# Tuning a nanobody against the StuA APSES domain

The target is the HTH APSES-type domain of cell pattern formation-associated protein StuA from Emericella nidulans.

Target sequence: RVTATLWEDEGSLCYQVEAKGVCVARREDNGMINGTKLLNVAGMTRGRRDGILKSEKVRNVVKIGPMHLKGVWIPFDRALEFANKEKITDLLYPLFVQHISNLLYHP

Starting nanobody: QLQLVESGGGLVQAGGSMRLSCAASGTLTPHIMGWHRQAPGKQRELVAKIIAKHPRYDDSVKGRFTISRDNTKNTVYLQMNSLKVEDTAVYYCAAIIVNGIVYEYWGQGTQVTVSS

Computed backbone of the complex, before any changes:
Amino acid sequence: RVTATLWEDEGSLCYQVEAKGVCVARREDNGMINGTKLLNVAGMTRGRRDGILKSEKVRNVVKIGPMHLKGVWIPFDRALEFANKEKITDLLYPLFVQHISNLLYHP
Amino acid sequence: QLQLVESGGGLVQAGGSMRLSCAASGTLTPHIMGWHRQAPGKQRELVAKIIAKHPRYDDSVKGRFTISRDNTKNTVYLQMNSLKVEDTAVYYCAAIIVNGIVYEYWGQGTQVTVSS
């Protein structure tokens, strides 16, 4: 189940999926996904998660705002790689659909 | 319900300027407004949109087109400068309301023709 929200501070639509009680979002404007929340779905310890995300070459750290939008945002392809490695892609599947807006369109 | 009415299209020579307007009528205030265009035989494509106070532009129009919005009139504008023949298309106003899902509204379109 995918929902949409407006992220006014960043001027972007966000698409989000809840898995294992964690809400994971993808921003529409650049395709980045909240890697902190994604790795929380994988059940990683804080230390392992933070270490992995600190080593990402392309990342954007969000410290202020709604809880599910805070964290380290990473490119779509990197997020998909992590989801595959942690075997959680099926839990987050709608987040990785190329035309995710088609799942949310209402006439 | 929301209806969108475009105006301001027409014929202009290459290098010229034109301003499009799109008024939204109804009780709802759209979260996102913008412009798409469709040239003959081509797919409709995004030209510009504005989300909150953040404009976004297709690379083909950056530096030439400016989108702006007057929230008091629920109206979005597209200022088109340095027009090229390839800008010729029907321009469609679009509006988006987000309430858990995405509601998308379209105008009927206005023709812009750029002659050499």

The site combines target strand residues, including Ala4, Leu6 and Leu13, acidic stretches at Glu8–Glu10 and Glu28–Asp29, and the segment Leu104–His106. Numbering runs sequentially along each chain, without an antibody scheme.

All structures and outcomes here are computed predictions, untested by experiment. Each candidate is made from, and compared with, the best design so far, called the current lead.

## 1. Arg56→Lys

In CDR2, Arg56 hydrogen-bonds to the backbone of target Glu10 and Gly11 and forms a salt bridge with Asp29, close to the like-charged Arg27. What does lysine do here?

Prediction: The candidate ranks about the same and is not kept. Lysine retains the Gly11 bond and the salt bridge, which may be enough to stand in for arginine.

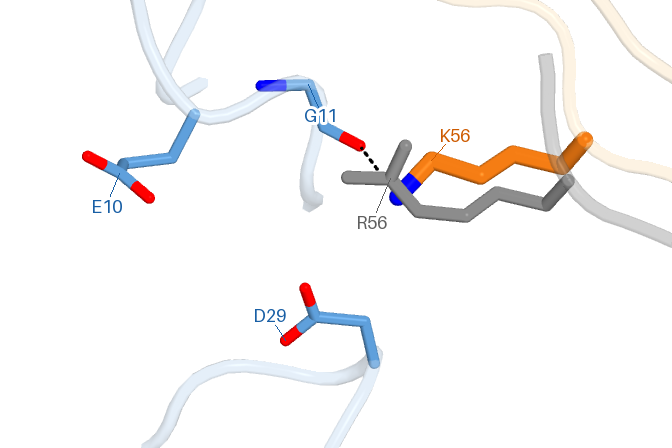
Arg56→Lys, with the old side chain gray, the new one orange, and target Glu10, Gly11 and Asp29 blue. These views use one predicted model apiece and draw its polar contacts as dashes; a bond that most other predictions lack is treated as absent in the text.

## 2. Val102→Trp

Val102 in CDR3 makes backbone hydrogen bonds with target Leu104 and His106. How does a large aromatic side chain fare?

Prediction: It is predicted to bind far more weakly. No reliable pose emerges, so crowding by the indole ring is only a plausible explanation.

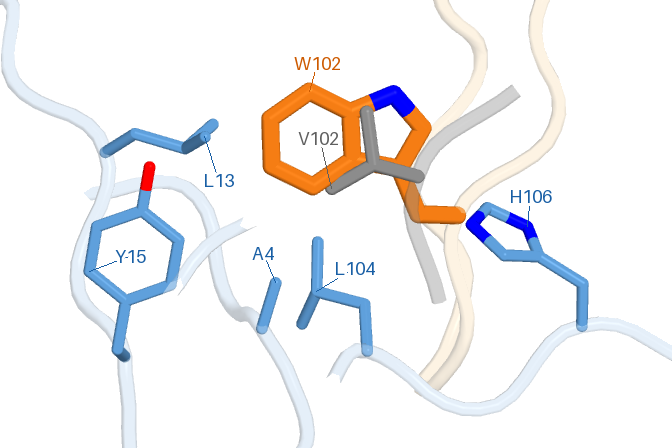
Val102→Trp with target Ala4, Leu13, Tyr15, Leu104 and His106.

## 3. Gly100→Ile

CDR3's Gly100 pairs its backbone with that of target Ala4. What follows from adding a branched side chain?

Prediction: This mutation is predicted to diminish binding. The Ala4 bond survives, but binder Val102 loses both backbone bonds to the target, despite gaining some packing. Isoleucine probably shifts the loop.

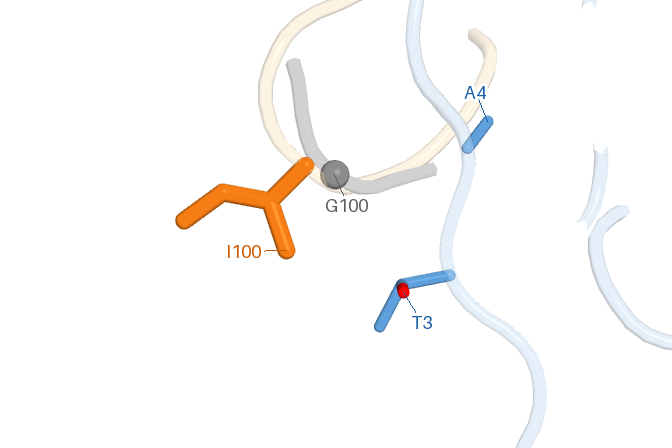
Gly100→Ile beside target Thr3 and Ala4.

## 4. His31→Phe

His31 in CDR1 rests against target Leu6. What happens with a nonpolar ring?

Prediction: The candidate ranks far worse. It cannot be placed on the target with confidence, leaving no contacts to explain the drop.

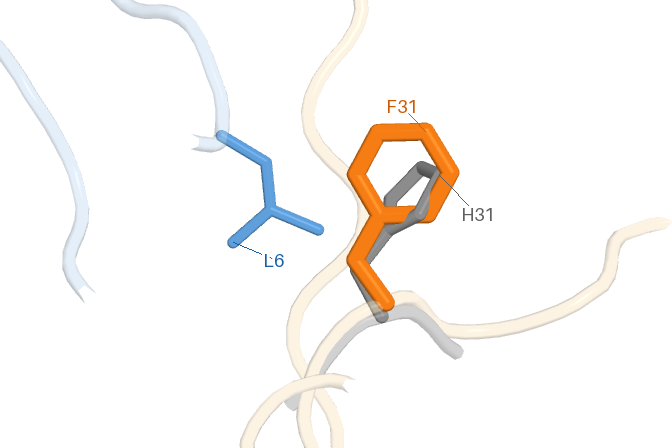
His31→Phe next to target Leu6.

## 5. Tyr103→Gln

CDR3's Tyr103 lies against target His106. How does a flexible amide compare?

Prediction: It is predicted to bind slightly more weakly. Glutamine finds no lasting partner, and contacts shift elsewhere, suggesting a modest contribution from the ring.

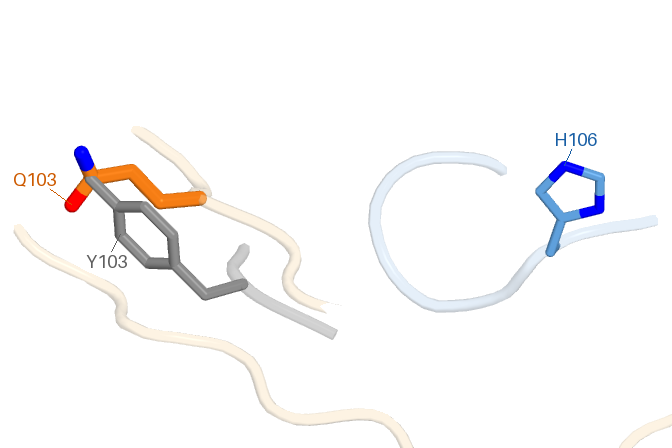
Tyr103→Gln beside target His106.

## 6. Glu104→Trp

The binder's Glu104, in CDR3, touches target Tyr105. What comes of trading charge for aromatic bulk?

Prediction: The ranking is essentially unchanged, and the current lead stays. Tryptophan still touches Tyr105 and adds a backbone bond to target His106, perhaps offset by a bond lost between binder Val102 and target Leu104.

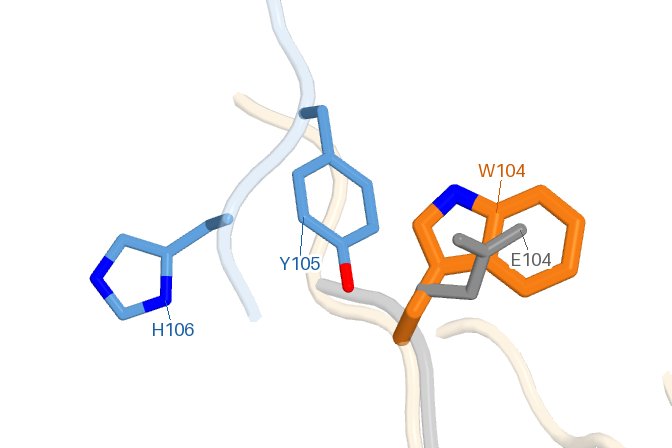
Glu104→Trp with target Tyr105 and His106.

## 7. His54→Tyr and Val98→Ile

CDR2's His54 bonds to the backbone of target Glu8 and Asp9 and lies along Asp9–Gly11. CDR3's Val98 contacts target Ala4, Thr5 and Leu13. What if both grow?

Prediction: The pair ranks worse and yields no trustworthy pose. Either larger side chain might fit poorly, but their effects cannot be separated.

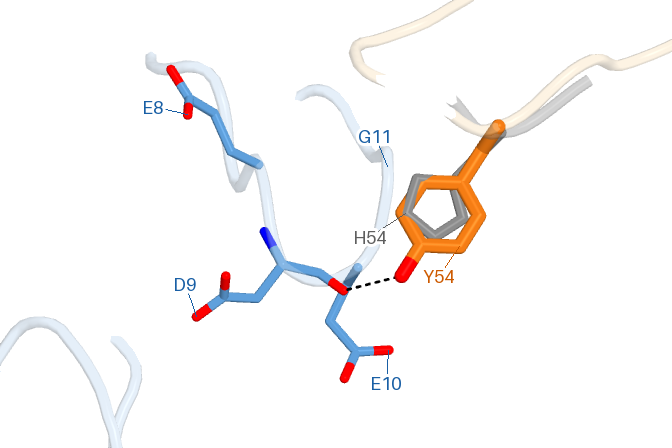
His54→Tyr with target Glu8, Asp9, Glu10 and Gly11.

## 8. Glu104→Lys

Binder Glu104 holds a negative charge beside target Tyr105. What does reversing it do?

Prediction: Lysine is predicted to boost binding slightly, and this candidate becomes the current lead. The contacts are unchanged and do not explain the gain, though a positive charge may suit a site with several acidic residues.

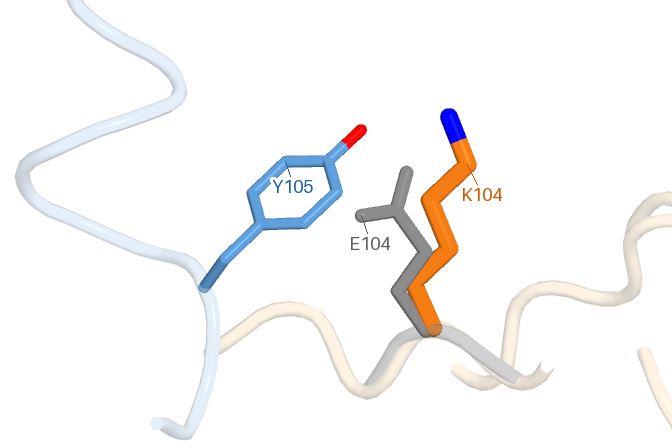
Glu104→Lys next to target Tyr105.

## 9. Arg56→Tyr

In the current lead, Arg56 bonds to the backbone of target Glu10 and Gly11. How does a neutral aromatic residue perform?

Prediction: Far weaker binding is predicted, with no dependable pose. Since lysine is tolerated here, the position probably favors a flexible, positive side chain.

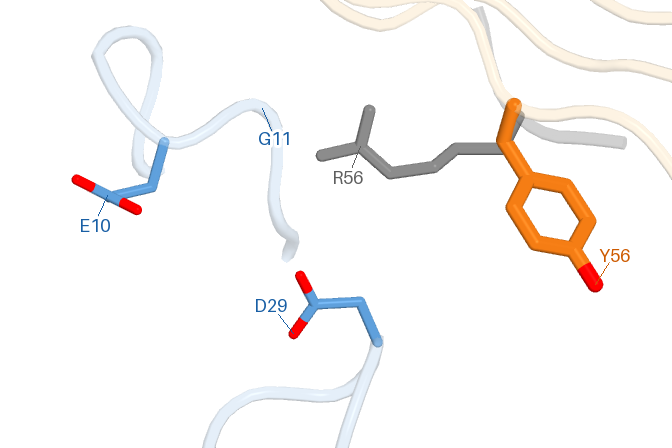
Arg56→Tyr with target Glu10, Gly11 and Asp29.

## 10. Val102→Leu

Binder Val102 now touches target Tyr105 while bonding to the backbone of Leu104 and His106. What difference does one more carbon make?

Prediction: The candidate is predicted to bind far more tightly and becomes the current lead. Leucine keeps those contacts and adds packing against target Ala4, Leu13 and Leu104. It appears to fill a hydrophobic pocket that valine underfills and tryptophan would overfill.

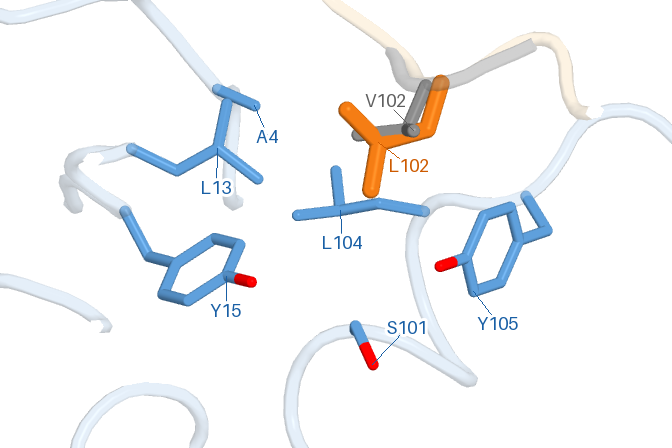
Val102→Leu among target Ala4, Leu13, Tyr15, Ser101, Leu104 and Tyr105.

## 11. Ala52→Ser and Lys104→Glu

CDR2's Ala52 sits against target Glu8, and binder Lys104 against target Tyr105. What results from adding a hydroxyl and restoring glutamate?

Prediction: Together they are predicted to diminish binding. Glutamate hydrogen-bonds to Tyr105, but serine only grazes Glu8, and binder His54 loses its bonds to the target backbone. A disturbed CDR2 and the loss of lysine may both contribute.

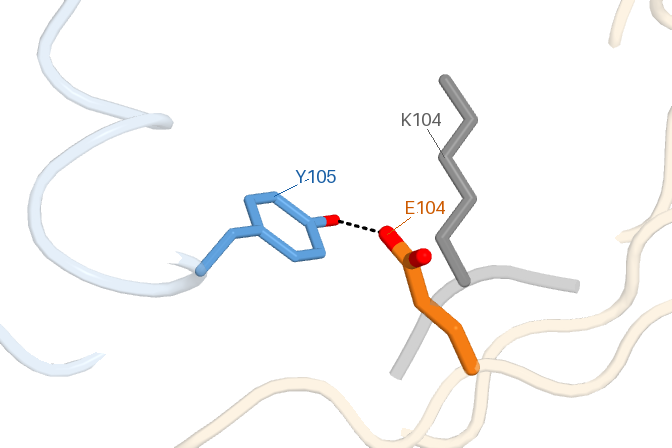
Lys104→Glu beside target Tyr105.

## 12. His31→Asp and Ile101→Arg

Binder His31 contacts target Leu6, while CDR3's Ile101 leans on target Leu104 and His106. How do two charged replacements fare?

Prediction: Predicted binding hardly moves, and neither mutation is kept. Aspartate still meets Leu6, and arginine keeps His106 but loses Leu104. Their effects could be small or could cancel.

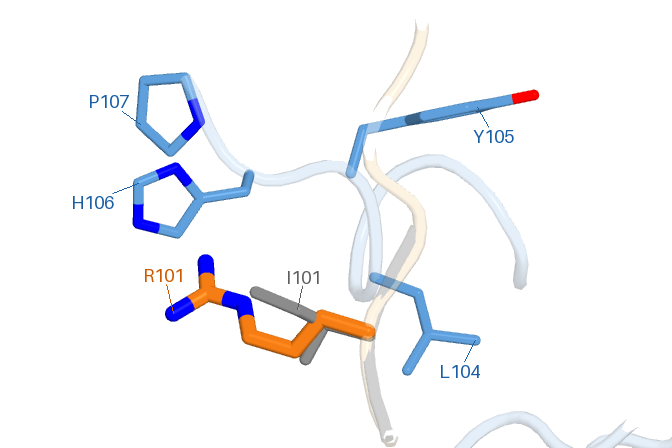
Ile101→Arg with target Leu104, Tyr105, His106 and Pro107.

## 13. His31→Asp and Ile32→Arg

In CDR1, His31 and Ile32 both touch target Leu6, and Ile32 also reaches target Leu13. What happens when these neighbors take opposite charges?

Prediction: This candidate ranks better, and both mutations enter the current lead. Asp31 keeps the Leu6 contact, while Arg32 exchanges hydrophobic packing for a salt bridge to target Glu28. That bridge plausibly outweighs the backbone hydrogen bonds lost from CDR2, although neither mutation is tested alone.

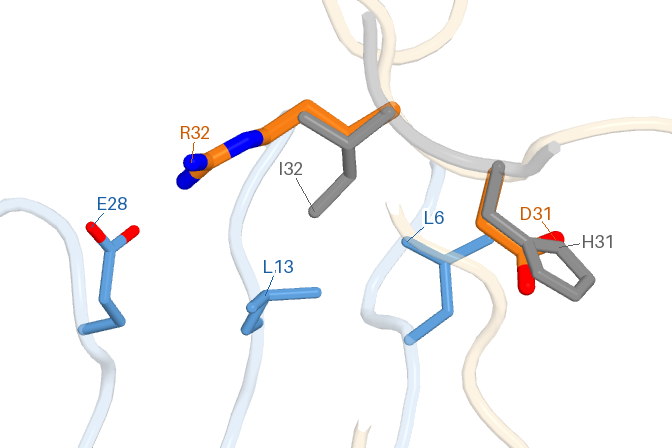
His31→Asp and Ile32→Arg with target Leu6, Leu13 and Glu28.

## 14. Ile101→Arg and Leu102→Ile

Binder Ile101 contacts target Leu104 and His106, and binder Leu102 nestles among target Ala4, Leu13, Leu104 and Tyr105. What do a new charge and a relocated branch do?

Prediction: The pair is predicted to bind more weakly and is dropped. Arginine only brushes the target. Isoleucine keeps the backbone bonds and touches target Ser101 but no longer reaches Leu13. Looser packing at either position could be responsible.

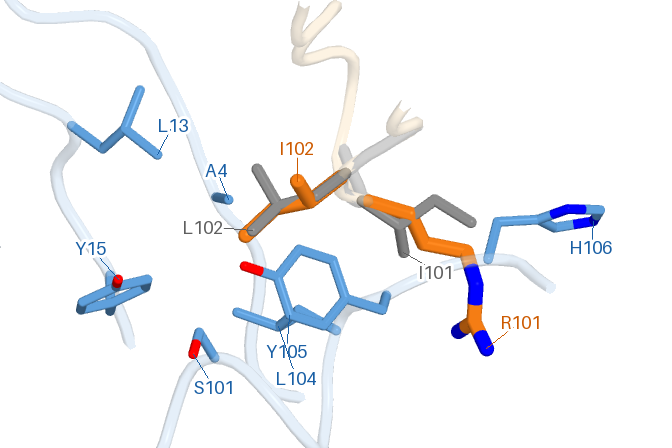
Ile101→Arg and Leu102→Ile with target residues including Ala4, Leu13, Ser101, Leu104 and His106.

## The resulting design

Candidate 13 is the overall best. It carries His31→Asp, Ile32→Arg, Val102→Leu and Glu104→Lys, ranks far better than the start, and has a confidently modelled interface.

Final sequence: QLQLVESGGGLVQAGGSMRLSCAASGTLTPDRMGWHRQAPGKQRELVAKIIAKHPRYDDSVKGRFTISRDNTKNTVYLQMNSLKVEDTAVYYCAAIIVNGILYKYWGQGTQVTVSS

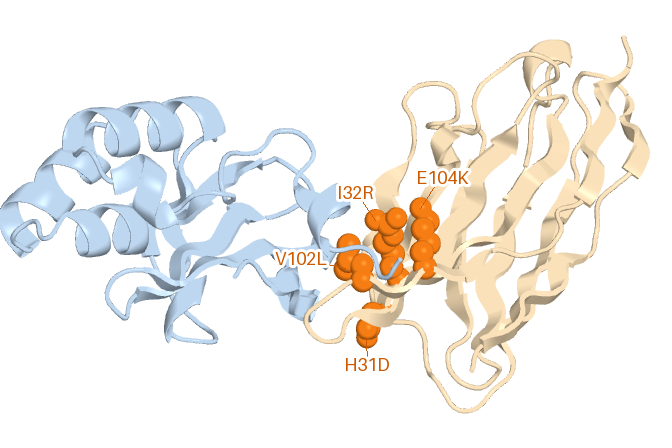
The final complex, with the target pale blue, the binder pale orange and the mutated side chains as orange spheres.

## What this target favors

The predictions most clearly favor leucine at binder position 102, reaching target Ala4, Leu13 and Leu104 while its backbone pairs with Leu104 and His106. Around it, they favor keeping Gly100, hydrophobic Val98 and Ile101, and the ring of Tyr103, with a slight preference for lysine at binder position 104.

Toward the acidic patch, they favor flexible, positive side chains: binder Arg32 and Lys49 meet target Glu28, and arginine or lysine at 56 meets target Asp29. Arg32 is supported only in combination with Asp31.

The predictions argue against tryptophan at binder position 102, phenylalanine at 31, tyrosine at 56 and isoleucine at 100, and against enlarging His54 and Val98 together.